Scientist: The target is an HPr domain-containing protein from Eubacteriales: MQSFKFIVKDPVGFHARPVSKLVQEALAFQSNITLKFFDTSVNLKSIFSVLALAVPTNSQIEIIVDGIDEASAIDHLKKILESL

The starting nanobody, numbered sequentially along its chain, is: EVQLQASGGGLVQAGGSLRLSCAASGSNVRIADGAWYRQSPGKERELVAKSVGPYIYYADSVKGRFTISNDAAKNTVDLQMNSLKPEDTAVYYCNAEVLKPGPHVILVLDVWGQGTQVTVSS

Predicted complex (target, then binder):
Amino acid sequence: MQSFKFIVKDPVGFHARPVSKLVQEALAFQSNITLKFFDTSVNLKSIFSVLALAVPTNSQIEIIVDGIDEASAIDHLKKILESL
Amino acid sequence: EVQLQASGGGLVQAGGSLRLSCAASGSNVRIADGAWYRQSPGKERELVAKSVGPYIYYADSVKGRFTISNDAAKNTVDLQMNSLKPEDTAVYYCNAEVLKPGPHVILVLDVWGQGTQVTVSS
């Protein structure tokens, strides 16, 4: 199990454009991928679940990856978020 | 890849002082929170000092002698060690949360530095 955190910069929050790209990239991995916001956890492979969180600007989110390809998934998702 | 570079270790007589510095390498990164750990031979790594926002923690064994600080201008987390004792002899490791901004998010990376040896002679 590995995890990393990020902070939402966009004034409108964690909206559909970066969310859809992140979800699409997460689908390539076998690992369970969870997005955690406060006490709420959702499947990062479900775009609707992520958007329903309505994560506001300046919020900290954690991505938790657990599975056989977790190291590759962590590295890839970090790179995707850096470029979005 | 973001790395932390620890420096400032060395050999010093008991009662002396050293200043350790931990700098983040990489473009467009900033240290947010920092900590210093140490490990003596045959012992487990222990937390020495930690700075999280306005809150600072010190291990009881170093209170009043060590001071942790963040230097935003140099992008370092430093440990000032005064009144050093032979018992402070250890390899010192820095750990920090490093911020790496992107277009839509800021990555929060947990990074460890390589150790720097501190040896305090009696």

Colleague: All structures and binding changes here come from computer predictions, not from laboratory measurements.

Scientist: The first round swaps binder Val52, which has no steady target contact, and Pro101, which grazes target Lys9. Would you expect V52E and P101D to loosen the binder's hold?

Colleague: No, the predicted hold tightens. Asp101, in the CDR3 loop, forms a salt bridge with Lys9, plausibly outweighing contacts lost at target Pro18, Ser83 and Leu84. Glu52 makes no steady contact, though neither swap is tested alone. Both enter the running best.

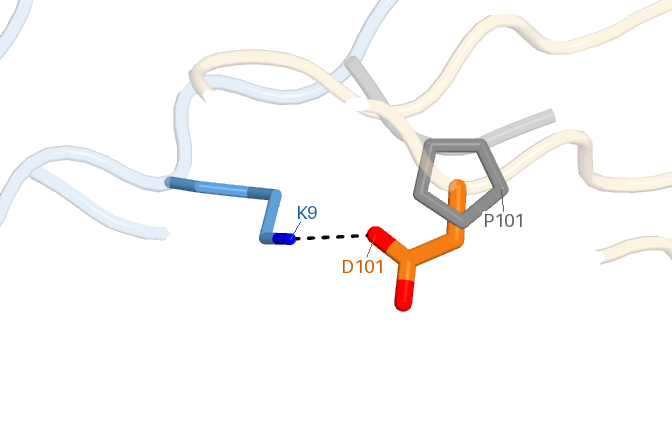
P101D beside target Lys9, with the old side chain gray, the new one orange and target residues blue. Throughout, dashed lines are the polar contacts of just the one model drawn; the text goes by what most predictions agree on, which may be fewer bonds.

Scientist: Binder His104 hydrogen-bonds to target Asp10, and Val108 rests against target Lys5 and Ile7. H104N with V108E: keep or toss?

Colleague: Toss; predicted binding worsens greatly. Asn104 trades that bond for backbone bonds to Asp10 and Leu84 on the target, while Glu108 adds a hydrogen bond to target Gln60. These contacts don't explain the drop.

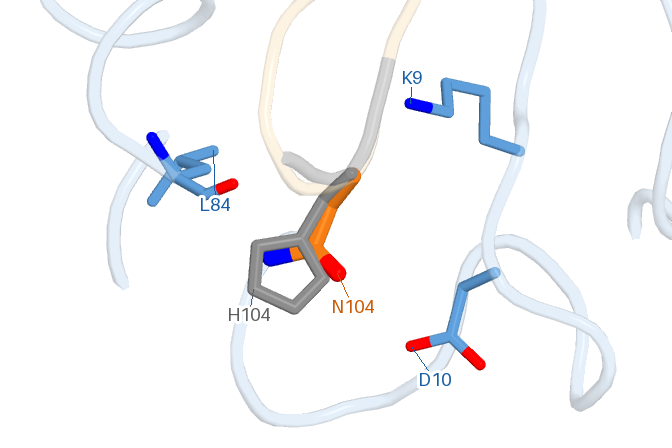
H104N with target Lys9, Asp10 and Leu84.

Scientist: Binder Asp33 has no lasting target contact, and Gly102 bonds through its backbone to target Lys9. Would you expect D33N and G102E to help engagement?

Colleague: Yes, they're predicted to help, and both join the running best. Asn33 still makes no steady contact. Glu102 keeps the bond and leans on target Glu82, while binder Ile106 settles against target Ile7. Added packing may offset the neighboring negative charges, but other packing is lost, so the cause is unclear.

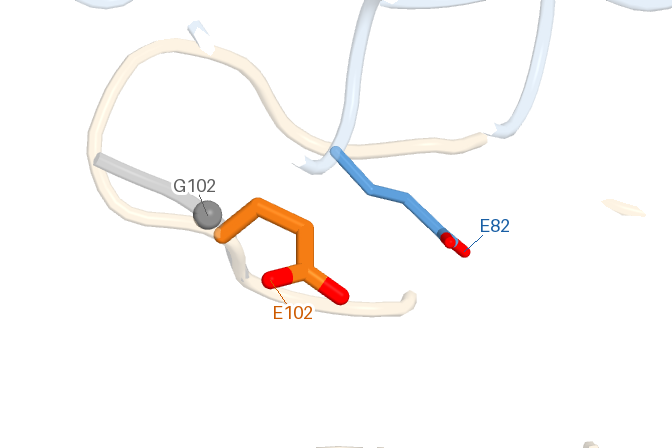
G102E beside target Glu82.

Scientist: Binder Asp101 pairs with target Lys9, and Val108 lies along target Lys5 and Ile7. With D101Y and V108W, should we expect improvement?

Colleague: No, expect a steep decline, with no reliable placement of the binder. Tyrosine cannot supply the salt bridge, and tryptophan may be too bulky beside the target strand. The running best stays.

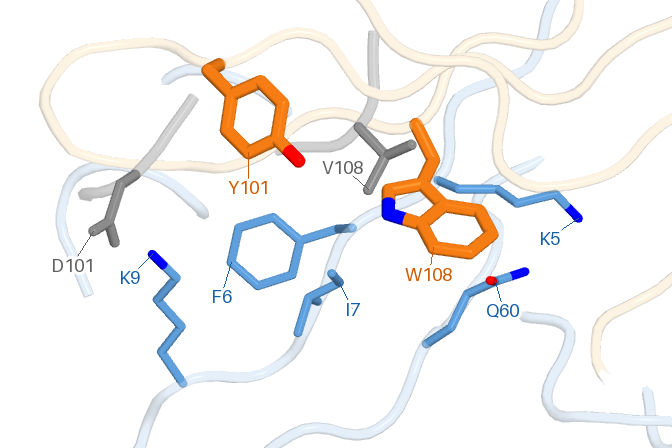
D101Y and V108W with target Lys5, Phe6, Ile7, Lys9 and Gln60.

Scientist: Binder His104 touches target Asp10 and Leu84, and Val105 meets target Phe6 and Leu81. What are H104Y and V105M likely to do to binding?

Colleague: Diminish it, the prediction says, so neither stays. Met105 reaches further, to target Val8, Phe14 and Leu84, but Tyr104 loses histidine's side-chain hydrogen bonds. Either larger residue might disturb the fit.

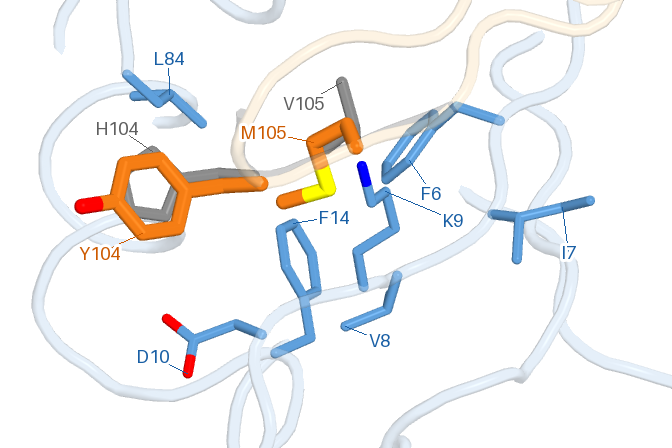
H104Y and V105M with target Phe6, Val8, Asp10, Phe14 and Leu84.

Scientist: Binder Val105 sits against target Phe6 and Leu81, while Ile106 pairs backbones with target Ile7. Would V105F and I106P loosen the hold?

Colleague: Yes, the modelled hold loosens sharply, leaving no dependable bound arrangement, and both are dropped. Proline lacks the backbone NH used in strand pairing, and phenylalanine may crowd its neighbors.

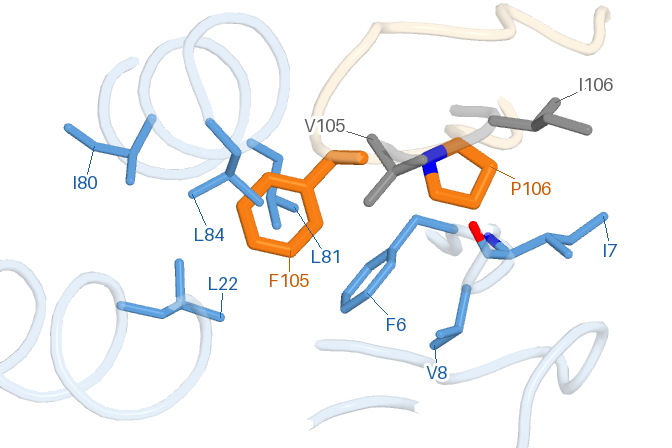
V105F and I106P overlaid on the earlier pose, near target Phe6, Ile7 and Leu81.

Scientist: Binder Glu102 touches target Glu82, and Leu107 nestles against target Leu81 and Glu82. E102Y with L107R: keep or toss?

Colleague: Toss; computed binding is far worse, and the binder's position is uncertain. Arginine may bring charge where leucine's hydrophobic packing is needed, though tyrosine could contribute.

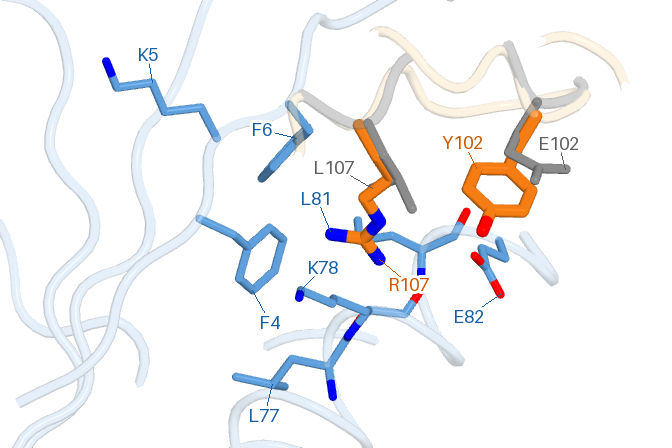
E102Y and L107R overlaid on the earlier pose, near target Phe4, Lys78, Leu81 and Glu82.

Scientist: Binder Glu102 sits near like-charged target Glu82, and His104 bonds to target Asp10. Would E102A and H104K help engagement?

Colleague: No, predicted engagement seems unaffected, so the running best stands. Lys104 loses Asp10, but both new residues keep their backbone bonds to target Lys9. Perhaps alanine's relief of repulsion balances the loss, or neither side chain matters much.

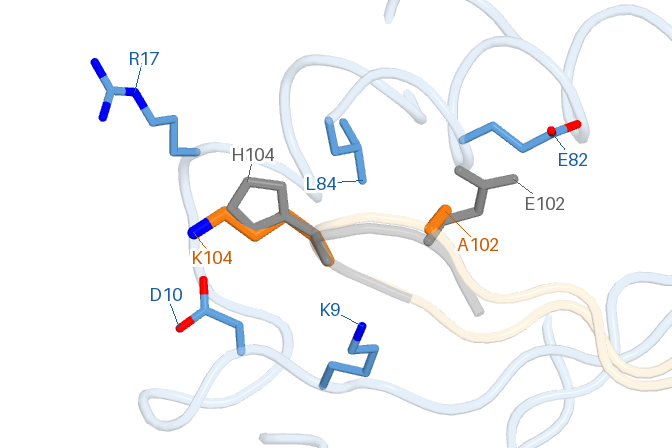
E102A and H104K with target Lys9, Asp10, Glu82 and Leu84.

Scientist: Binder His104 contacts target Asp10 and Leu84, and Ile106 lies against target Ile7 and Lys9. If we introduce H104D and I106Y, should the binder improve?

Colleague: No, expect a large decline; neither is kept. Tyr106 preserves isoleucine's contacts, while Asp104 loses touch with Asp10. An acid may be unwelcome near that acid, although tyrosine's effect isn't separated out.

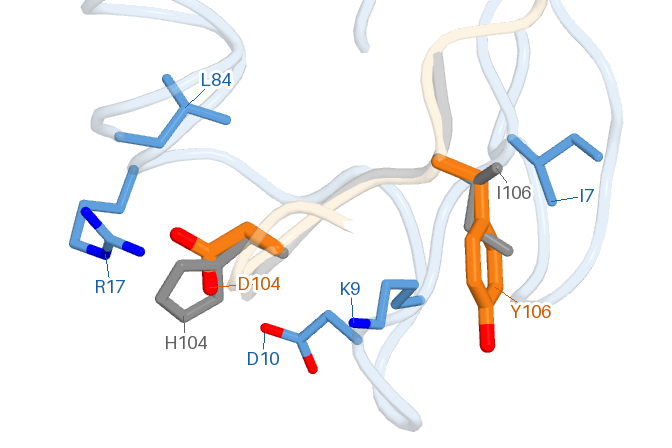
H104D and I106Y with target Ile7, Lys9, Asp10 and Leu84.

Scientist: Binder His104 bonds to target Asp10, and Leu107 covers target Leu81 and Glu82. What are H104Y and L107R likely to do?

Colleague: Greatly diminish predicted binding, with no trustworthy complex, so both go. Each has appeared in another losing pair. The binder can still be placed in the other Tyr104 variant, which casts more suspicion on arginine.

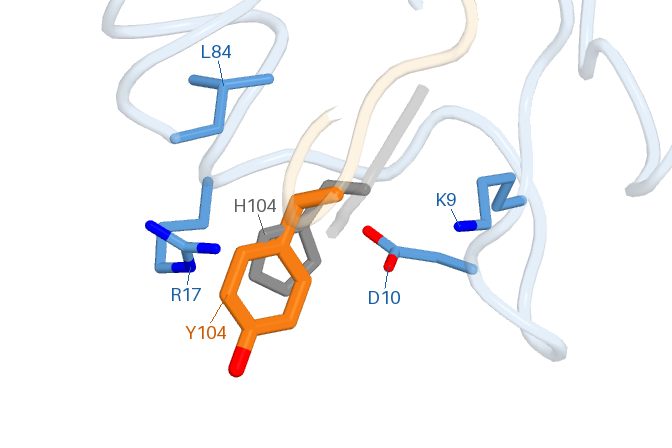
H104Y overlaid on the earlier pose, near target Lys9, Asp10, Arg17 and Leu84.

Scientist: Binder Lys100 and Asp101 form salt bridges with target Glu82 and Lys9, respectively. Would you expect K100I and D101K to loosen the hold?

Colleague: Yes, the predicted hold is far looser, and neither carries forward. Both positions lose steady contact, and binder Glu102 loses its backbone bond to Lys9. Charge matching probably anchors this stretch: isoleucine has no charge, and lysine would repel Lys9.

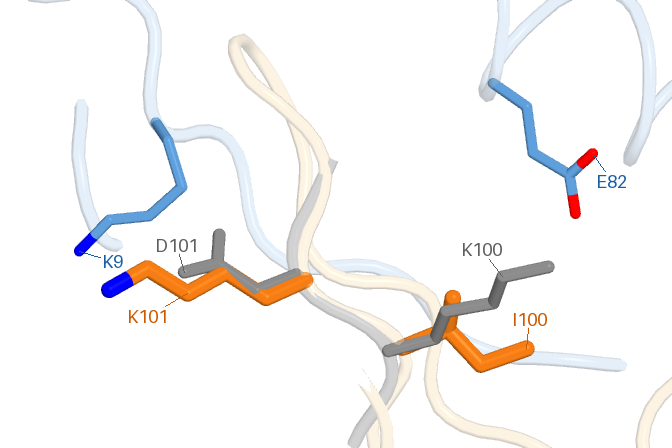
K100I and D101K with target Lys9 and Glu82.

Scientist: Binder Pro103 only brushes target Lys9 and Glu82, while Leu107 presses against target Leu81 and Glu82. P103D with L107N: keep or toss?

Colleague: Toss; modelled binding falls steeply, without a convincing bound position. Asparagine is near leucine's size but polar, suggesting that hydrophobicity matters here. Losing proline could also slacken the loop.

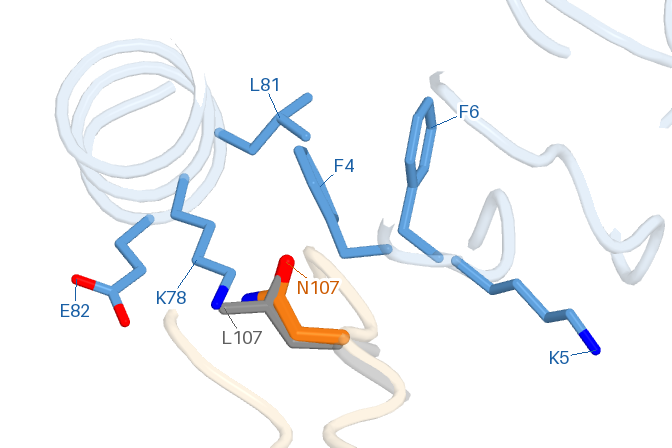
L107N overlaid on the earlier pose, near target Phe4, Phe6, Leu81 and Glu82.

Scientist: Binder Val105 contacts target Phe6 and Leu81, and Leu109 rests on target Lys78. Would V105I and L109R help engagement?

Colleague: No, they're expected to hinder it badly, so both are discarded. Ile105 keeps valine's partners, but Arg109 puts positive charge beside Lys78. Repulsion might shift the loop, since binder Lys100 loses its bridge to target Glu82 and binder His104 lets go of target Asp10.

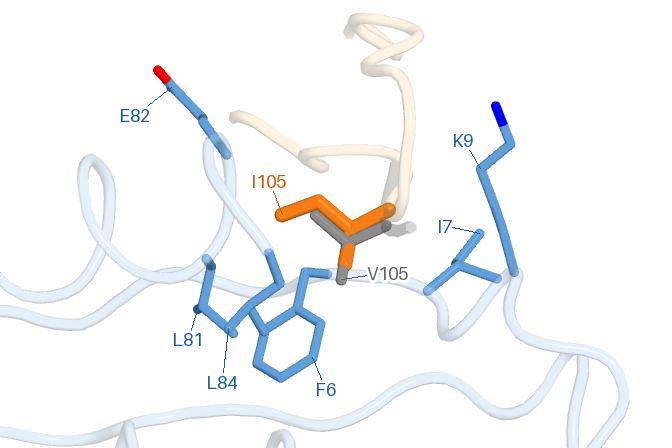
V105I with target Phe6, Leu81, Glu82 and Leu84.

Scientist: Binder Ile106 touches target Ile7 and Lys9, and Leu107 touches target Leu81 and Glu82. Should we expect improvement from I106T and L107E?

Colleague: No, expect a severe decline, with the binder's placement unresolved. Glutamate would face both hydrophobic Leu81 and acidic Glu82, probably a poor match, and threonine offers less nonpolar surface. The running best is unchanged.

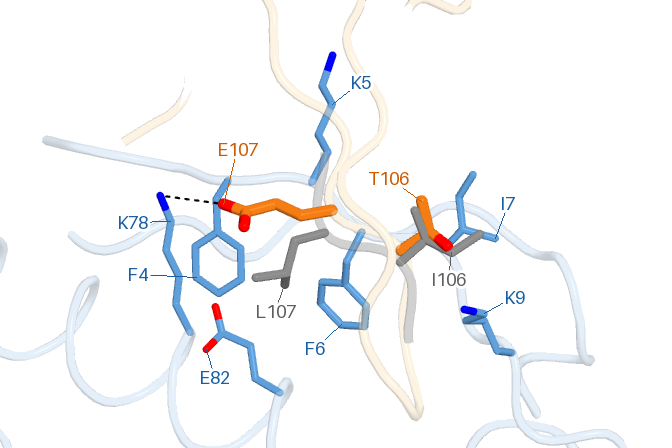
I106T and L107E with target Phe4, Ile7, Lys9 and Glu82.

Scientist: Take the same binder residues, Ile106 on target Ile7 and Leu107 on target Leu81 and Glu82. What are I106V and L107K likely to do?

Colleague: Sharply diminish computed binding, so neither survives. No credible docking emerges. Valine is a mild change, making lysine the likelier culprit despite the opposite charge on Glu82.

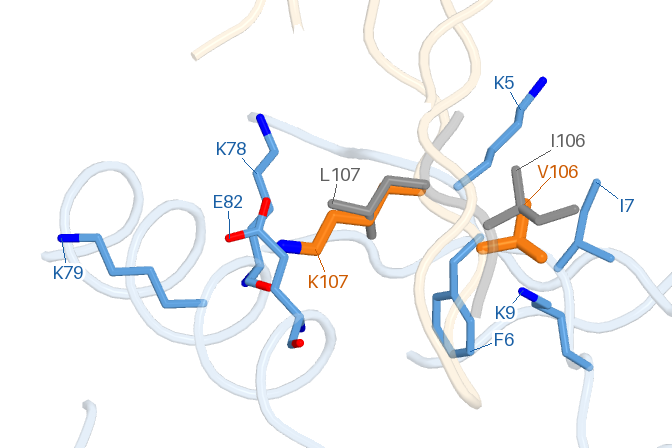
I106V and L107K overlaid on the earlier pose, near target Phe6, Ile7, Lys78 and Glu82.

Scientist: Binder Glu102 lies against target Glu82, and His104 bonds to target Asp10. Would E102R and H104Q loosen the hold?

Colleague: No, the predicted hold is about the same, and the running best remains. Arg102 bonds to Glu82's backbone, while Gln104 loses Asp10 but retains target Lys9 and Leu84. Histidine seems replaceable, at least alongside this change at 102.

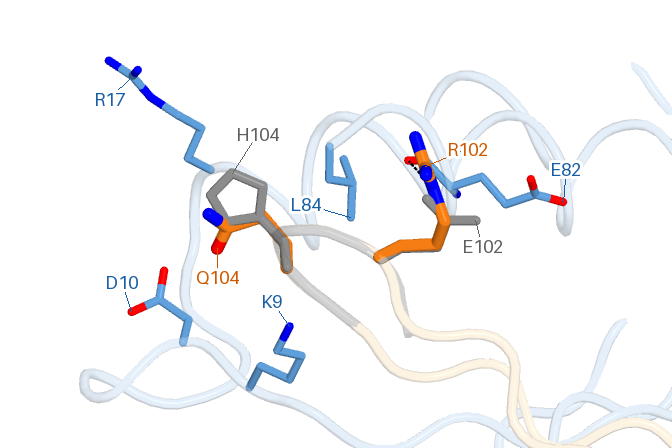
E102R and H104Q with target Lys9, Asp10, Glu82 and Leu84.

Scientist: Binder Val105 meets target Phe6 and Leu81, and Leu109 meets target Lys78. V105I with L109F: keep or toss?

Colleague: Toss; predicted binding is much worse. Ile105 retains its partners, but Phe109 only skims Lys78. Binder His104 loses target Asp10, and binder Leu107 loses Leu81. Both Ile105 variants give up Asp10, so its extra bulk may displace the loop, though both also lack Leu109.

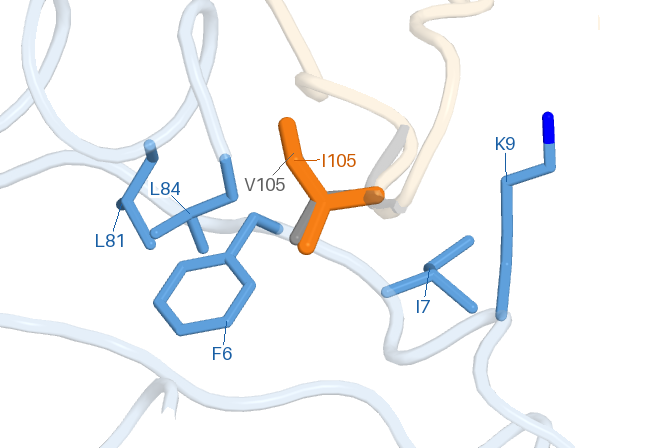
V105I with target Phe6, Ile7, Leu81 and Leu84.

Scientist: Binder Glu102 touches target Glu82, and His104 touches target Asp10 and Leu84. Would E102G and H104D help engagement?

Colleague: No, they're predicted to hinder it greatly, and neither is retained. Asp104 gains a salt bridge to target Arg17 but sits near negative Asp10, while Gly102 loses Glu82. Repulsion and a floppier loop may outweigh the new bridge.

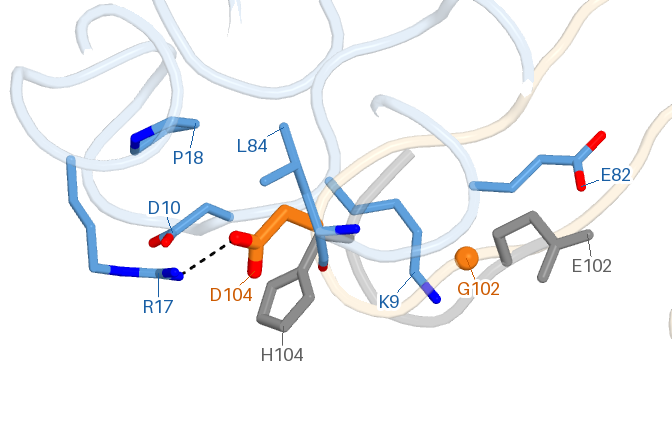
E102G and H104D with target Asp10, Arg17, Glu82 and Leu84.

Scientist: Which design comes out best overall?

Colleague: The one carrying D33N, V52E, P101D and G102E. It is predicted to bind far better than the start, with moderate confidence in its interface: EVQLQASGGGLVQAGGSLRLSCAASGSNVRIANGAWYRQSPGKERELVAKSEGPYIYYADSVKGRFTISNDAAKNTVDLQMNSLKPEDTAVYYCNAEVLKDEPHVILVLDVWGQGTQVTVSS

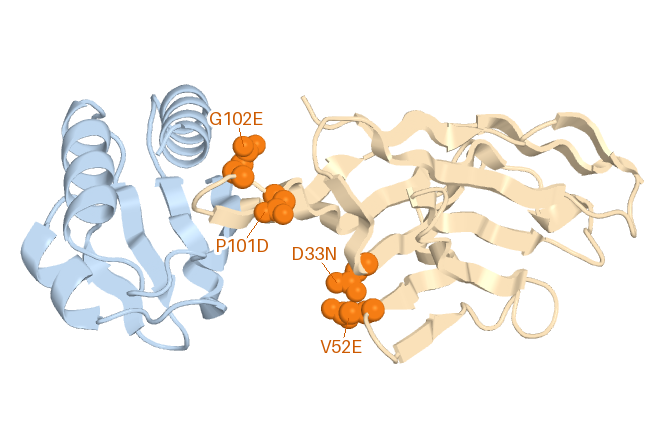
The whole final complex, with the target pale blue, the binder pale orange and side chains that differ from the start as orange spheres.

Scientist: So what does this target want from a binder?

Colleague: The predictions favor a CDR3 that runs alongside the target's strand, pairing the backbones of binder 104, 106 and 108 with target Lys9, Ile7 and Lys5. They favor modest hydrophobic side chains along it: Val105 against target Phe6 and Leu81, Ile106 and Val108 over the strand, and Leu107 and Leu109 against the target's helix. Complementary charges complete the fit, with binder Lys100 facing target Glu82 and binder Asp101 facing target Lys9. Binder 102 and 104 allow some variety, accepting alanine with lysine or arginine with glutamine.

Because swaps come in pairs, individual blame remains an inference. Still, the predictions favor keeping both salt bridges and avoiding polar or charged residues at binder 107, aspartate at 104, proline at 106, and extra bulk or charge at 105, 108 and 109.